Nanobody design against bacterial small ribosomal subunit protein bS20

Target sequence, bS20: MPHIPVHPSAEKRHRQSEKRYAHNHAIKSRAHTAVKQALEAIGGTDRAAAELAMREAEKVLSKAASKGTIPRNTVSRRISRIAIRFHKAHGAAEA

Starting nanobody, numbered sequentially along the chain: QVQLVESGGGLVQPGGSLRLSCAASGFTVSDYTMGWFRQDPGKEREFVAALDSEFDVTAYADSVKGRFTISRDNAKNTLYLQMNNPKPEDTAVYYCARDRDDYGLTNLASYAYWGQGTQVTVSS

The predicted pose of the binder on its target:
């Protein structure tokens, strides 16, 4: 007489692990793209476009930290380093 | 002394491939934004590709996307440009450049250190 315990929770955990992996990959990929777009814009001559792209990268990176996809300290360092690059390329032209 | 020495240029047929090298000395390639530019006689230098090793970001001119690949070898302190499927319009002198620490990626004006250039000719 076969004893075949069925463990639906193990199968559910596997499906959810695959969804979580794909979701986390999408978040990391979006963050990488936003950083690239910020660096490209900072390297251009349009200060307003560079500032918008920098703010978008900050937003996407902050979301990745909030979701636990990228460590908070890593996100903080990247945001700071992007801002340094923006300042060096375009300066603080206000005031 | 910052030095950049390009090599690997030459004659290539359309649809072939060529890899350019840029040997760097006086600094570490991975500490700076590095770029490849090209120039026809009588024209301004044109952006081709850039690599930012801090963020692991690459950028390419639209005319070369999907065909050219920028990369580096930290052990050799060398930057590369892999040129696949070159076209006659890719004929130019190719220059390796290092950013002036202004953190530009594609902006010609942000690059302050240049090699002597290597000629690439794509025959018809």

All structures and binding outcomes described here are computed, not measured.

1. How would you characterise the impact of changing the nanobody's Asp102 to Leu, Tyr103 to Ser and Gly104 to Leu, all in CDR3? The bound state is predicted to be stabilised. Tyr103 lies against target Arg85 and Lys88; the smaller serine stays against Arg85 and adds a backbone hydrogen bond to it. Leu104 reaches target Ala89, whereas glycine only grazes target Gly43, and position 102 remains peripheral. The new bond and nonpolar contact may both help, but their effects cannot be separated. This variant becomes the template.

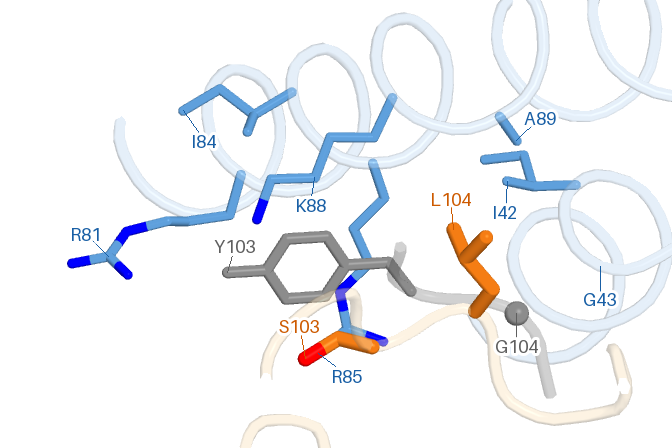
Binder Tyr103 to Ser and Gly104 to Leu near target Arg85, Lys88 and Ala89, with old side chains gray, new ones orange and target residues blue. In every panel, a dashed line is a polar contact in that particular model; the text goes by what most predictions agree on, which may be fewer bonds.

2. Would you estimate that binder Phe55 to Val with Leu102 to Met improves, impairs or maintains binding? It likely impairs binding severely. In the template, Phe55 of CDR2 nestles among target Val35, Leu39, Arg78, Arg81, Ile82 and Arg85, while Leu102 only brushes target Lys88. The variant cannot be placed reliably, plausibly because valine is too small to fill the ring's space between the target helices.

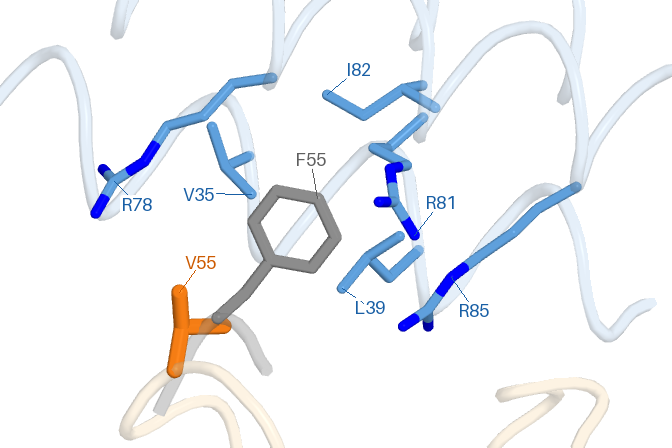
Binder Phe55 to Val, overlaid on the template's pose, among target Val35, Leu39 and Ile82.

3. Would you keep or drop the variant taking binder Leu104 to Val and Asn107 to His? Drop it; predicted binding suffers greatly, and no dependable arrangement emerges. The template's Asn107 rests on Gly43 at the end of a target helix and hydrogen bonds to its backbone. Histidine may not reproduce that geometry, and valine may fall short of target Ala89.

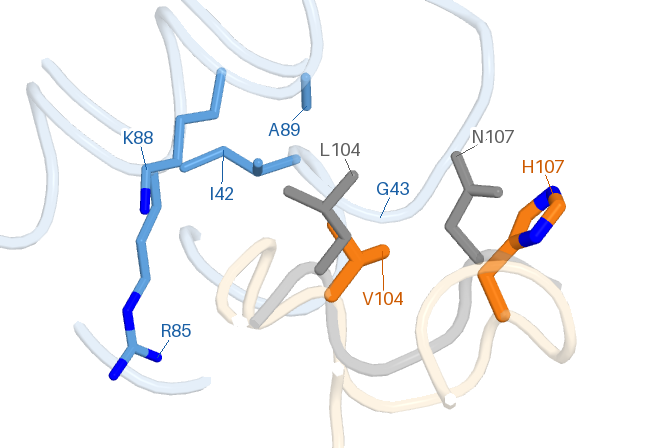
Binder Leu104 to Val and Asn107 to His near target Ile42, Gly43 and Ala89.

4. What is the impact on the bound state of binder Asp52 to Leu, Phe55 to Asp and Leu105 to Ile? The modelled bound state is strongly destabilised, and its geometry is uncertain. Leucine cannot form Asp52's salt bridge with target Arg85, and Asp55 would bring a charge into the ring's largely nonpolar seat. Both seem harsher than exchanging Leu105, which touches target Leu39, for its isomer. The template stays.

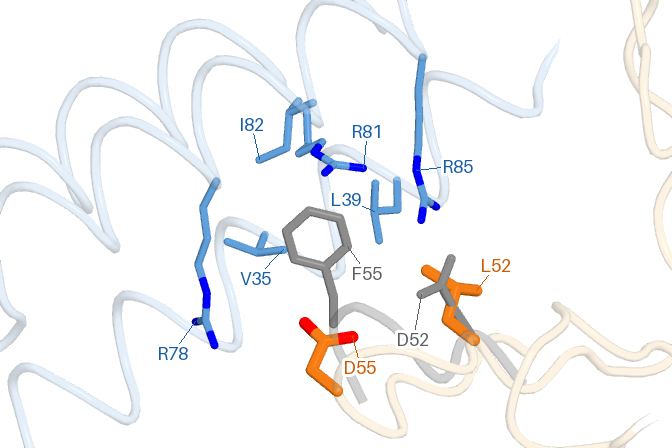
Binder Phe55 to Asp and Asp52 to Leu, overlaid on the template's pose, near target Leu39, Ile82 and Arg85.

5. Is binding improved, impaired or maintained by binder Ser103 to Tyr and Asn107 to Leu? It is predicted to be badly impaired, with no trustworthy placement. Tyrosine replaces the serine beside target Arg85, but the starting design accommodates it there. Suspicion therefore leans toward Leu107, whose side chain cannot hydrogen bond to target Gly43, although tyrosine could also fit the altered loop poorly.

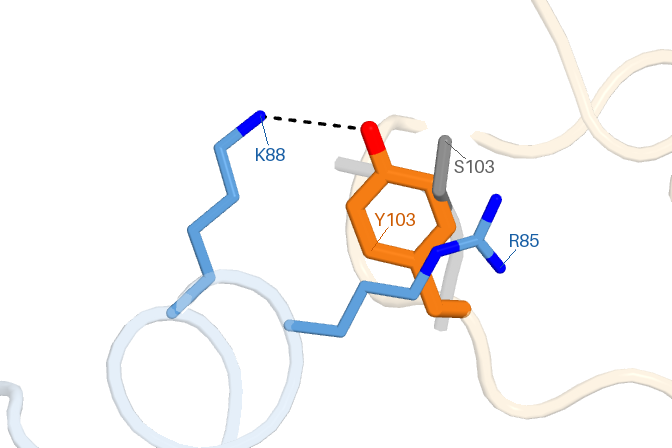
Binder Ser103 to Tyr beside target Arg85 and Lys88.

6. Would you keep a variant with binder Phe55 to Asp and Leu104 to Tyr? Drop it; computed binding falls sharply, and the complex has no well-defined structure. Although target arginines flank position 55, a carboxylate probably cannot replace the ring's packing against target Val35, Leu39 and Ile82. Tyrosine may also be too bulky for leucine's place at target Ala89.

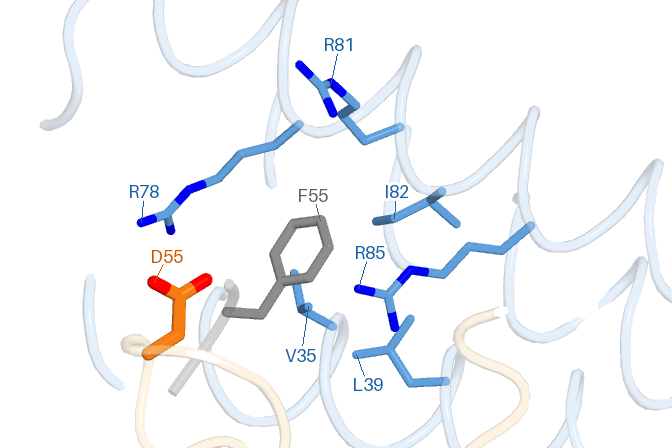
Binder Phe55 to Asp, overlaid on the template's pose, among target Val35, Leu39, Arg78 and Ile82.

7. How does the bound state respond to binder Leu102 to Ala, Ser103 to Glu and Asn107 to Asp? It is predicted to be greatly destabilised. Glutamate might look attractive beside target Arg85, but there is no reliable model to show a pairing. Leu102 has little contact to lose, whereas Asp107 lacks the amide donor that suits the backbone of target Gly43, one possible cause.

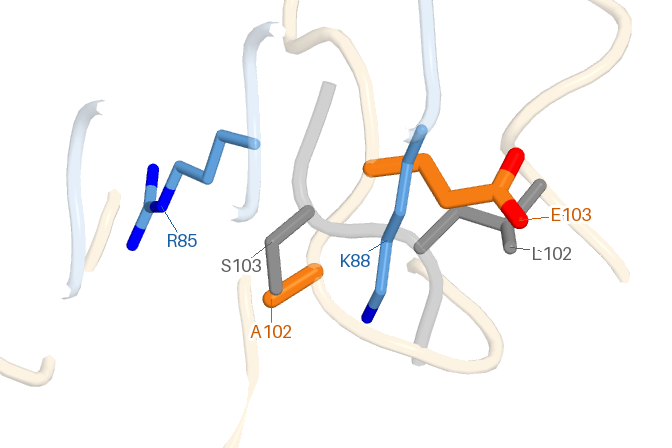
Binder Ser103 to Glu and Leu102 to Ala, overlaid on the template's pose, beside target Arg85 and Lys88.

8. Do you expect binder Asp56 to Tyr and Leu104 to Ile to improve, impair or maintain binding? They likely impair it heavily, leaving the nanobody's position unresolved. Asp56 makes a backbone hydrogen bond to target His32, which a large ring might disturb by shifting CDR2. Isoleucine branches closer to the backbone than leucine and may meet target Ala89 less well.

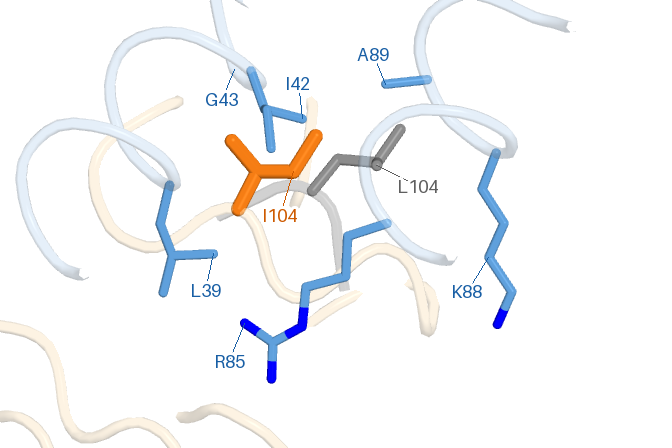
Binder Leu104 to Ile near target Ile42, Arg85 and Ala89.

9. Should the variant with binder Asp52 to Gln and Leu105 to Lys be kept or dropped? Drop it; predicted binding is far weaker, with no credible docking. Glutamine removes the charge that pairs with target Arg85, and lysine puts a charge where leucine meets target Leu39. Either mismatch could be responsible.

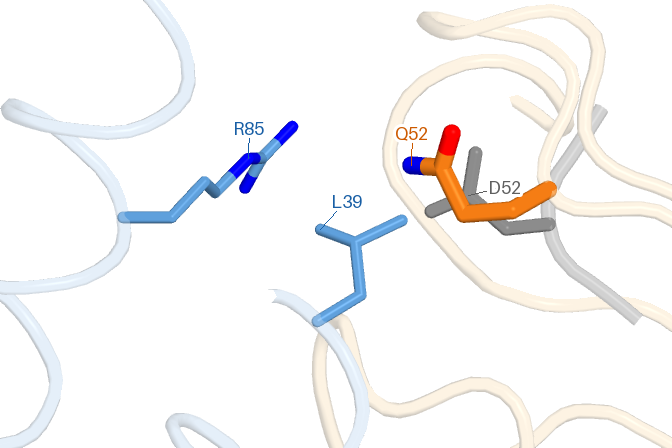
Binder Asp52 to Gln beside target Leu39 and Arg85.

10. How would you characterise the effect of binder Leu104 to Phe and Leu105 to Ile? The computed bound state is destabilised. Phe104 lies against target Ile42 and Gly43 instead of Ala89, and binder Ser103 loses its packing against target Arg85. Ile105 still meets target Leu39, so the redirected ring seems the likelier cause. The template is unchanged.

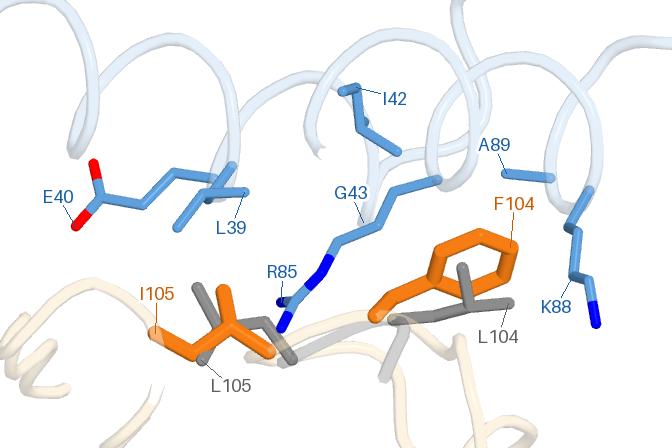
Binder Leu104 to Phe and Leu105 to Ile near target Leu39, Ile42, Gly43 and Ala89.

11. Would binder Asp101 to Gly and Ser103 to Lys improve, impair or maintain binding? They are predicted to improve it. Gly101 gives up a backbone hydrogen bond to target Lys88, but Lys103 preserves serine's backbone bond and packing with target Arg85, and binder Leu104 now touches that arginine too. Glycine's flexibility may let the loop settle closer; the contacts show no role for lysine's charge. This variant becomes the template.

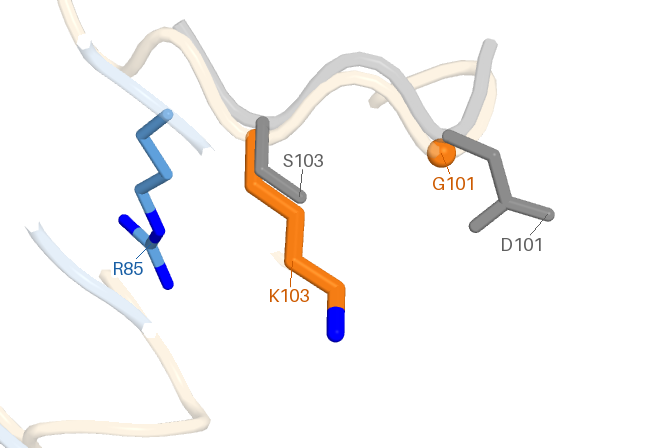
Binder Ser103 to Lys and Asp101 to Gly near target Arg85.

12. Would you keep or drop binder Val57 to Glu together with Leu104 to Lys? Drop them; modelled binding suffers greatly, and no clear binding mode remains. Val57 sits against target His32 and Lys36, and Leu104 against target Arg85 and Ala89. Both substitutions put charges in place of nonpolar packing, and Lys104 may also be repelled by the basic target helix.

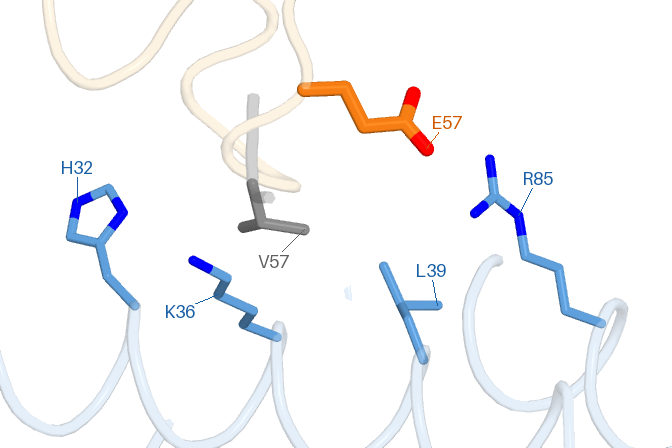
Binder Val57 to Glu near target His32, Lys36 and Leu39.

13. What happens to the bound state with binder Phe55 to Tyr and Thr58 to Asp? It is predicted to be destabilised. Tyr55 gains a hydrogen bond to the backbone of target Arg78 but loses packing against target Arg81 and Ile82. Asp58 keeps the backbone bond to target Lys36 and trades threonine's side-chain hydrogen bond for a salt bridge. The lost packing may outweigh these polar gains, and the template stays.

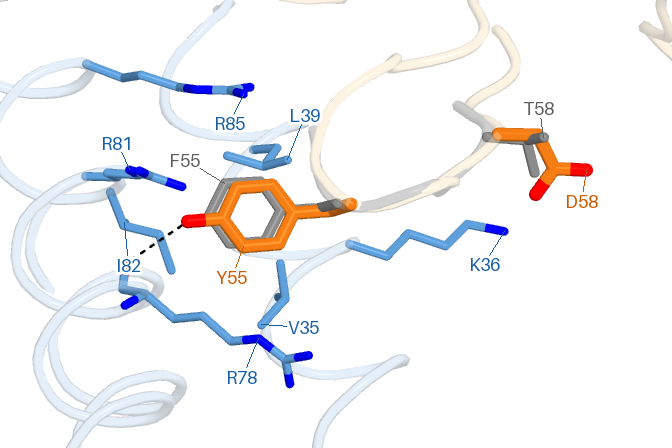
Binder Phe55 to Tyr and Thr58 to Asp near target Lys36, Arg78, Arg81 and Ile82.

14. What is your estimate for binder Asp52 to Ser and Glu54 to Asn: improved, impaired or maintained binding? Binding is likely much impaired, and the variant finds no convincing position. In the template, Asp52 forms a salt bridge with target Arg85, and Glu54 with both Arg81 and Arg85. Neutral side chains cannot make these bridges, which suggests that the acidic pair helps anchor CDR2.

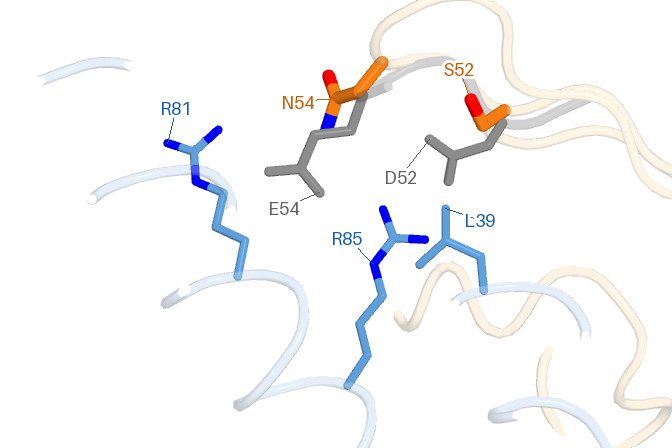
Binder Glu54 to Asn and Asp52 to Ser, overlaid on the template's pose, beside target Arg81 and Arg85.

15. Would you keep or drop the variant with binder Thr58 to His and Leu105 to Val? Keep it; predicted binding improves. His58 retains the backbone bond to target Lys36 but loses threonine's side-chain bond. Val105 still meets target Leu39, which binder Asp52 now touches as well. The smaller valine may allow a closer fit, though the contacts do not clearly explain the gain. This variant becomes the template.

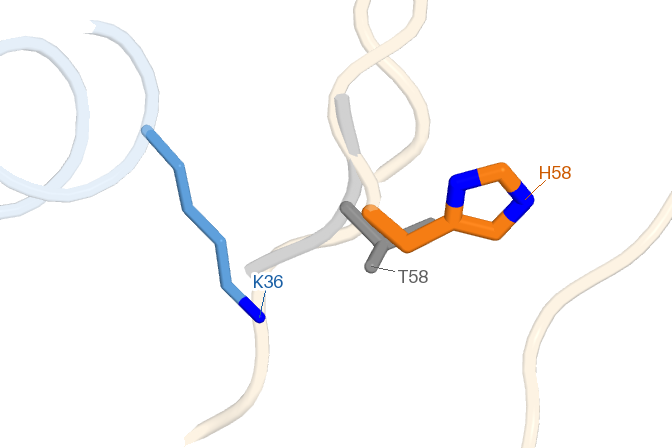
Binder Thr58 to His beside target Lys36.

16. How would you describe the impact of binder Asp56 to Ala, Leu104 to Trp and Asn107 to Ile? The predicted bound state is strongly destabilised, and its contacts are too uncertain to read. Tryptophan may crowd leucine's site by target Arg85 and Ala89, and isoleucine cannot make asparagine's hydrogen bond to target Gly43. Alanine could in principle retain the backbone bond to target His32, so its contribution is unclear.

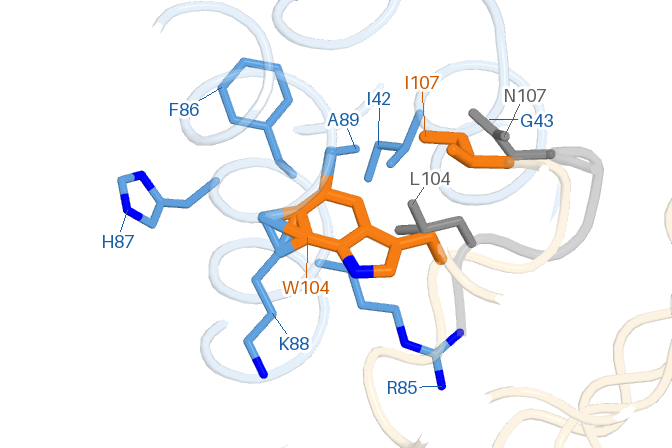
Binder Leu104 to Trp and Asn107 to Ile near target Gly43, Arg85 and Ala89.

17. Do binder Asp56 to Glu, Leu104 to Gly and Asn107 to Asp improve, impair or maintain binding? They likely impair it greatly, with no reliable complex. Glu56 conserves the charge near target His32, but glycine removes the side chain lying against target Arg85 and Ala89, and aspartate removes the donor for target Gly43. These two losses seem the likelier explanation, and the template stands.

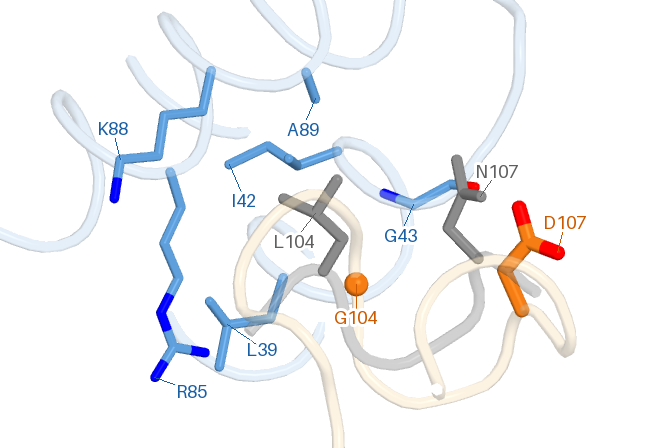
Binder Leu104 to Gly and Asn107 to Asp near target Gly43, Arg85 and Ala89.

The best design overall is variant 15, which has a confidently modelled interface and is predicted to bind far better than the starting nanobody. It carries Thr58 to His, Asp101 to Gly, Asp102 to Leu, Tyr103 to Lys, Gly104 to Leu and Leu105 to Val.

Final sequence: QVQLVESGGGLVQPGGSLRLSCAASGFTVSDYTMGWFRQDPGKEREFVAALDSEFDVHAYADSVKGRFTISRDNAKNTLYLQMNNPKPEDTAVYYCARDRGLKLVTNLASYAYWGQGTQVTVSS

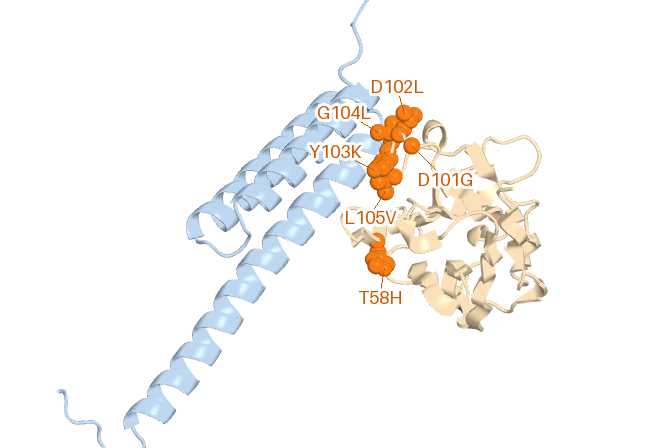
The whole final complex, with the target pale blue, the binder pale orange and side chains that differ from the start as orange spheres.

Against bS20, the predictions favor a binder that covers the nonpolar patch between two helices and pairs with the arginines beside it. In CDR2, that means Phe55 against target Val35, Leu39 and Ile82, with acidic Asp52 and Glu54 engaging target Arg85 and, for Glu54, Arg81. Nonpolar Val57 lies against target Lys36 and Leu39, while binder positions 56 and 58 make backbone hydrogen bonds to target His32 and Lys36.

In CDR3, they favor Gly101 with Lys103, a backbone bond from position 103 to target Arg85, and Leu104 across target Arg85 and Ala89. A modest aliphatic side chain at binder position 105 suits target Leu39, and Asn107 supplies an amide for the backbone of target Gly43.

The predictions disfavor variants that shrink or add polarity to the binder's Phe55, neutralise its acidic pair, put charges at its positions 57, 104 or 105, or replace Asp56, Leu104 or Asn107. Because every variant combines substitutions, these preferences are inferred from patterns and are not established for any single residue.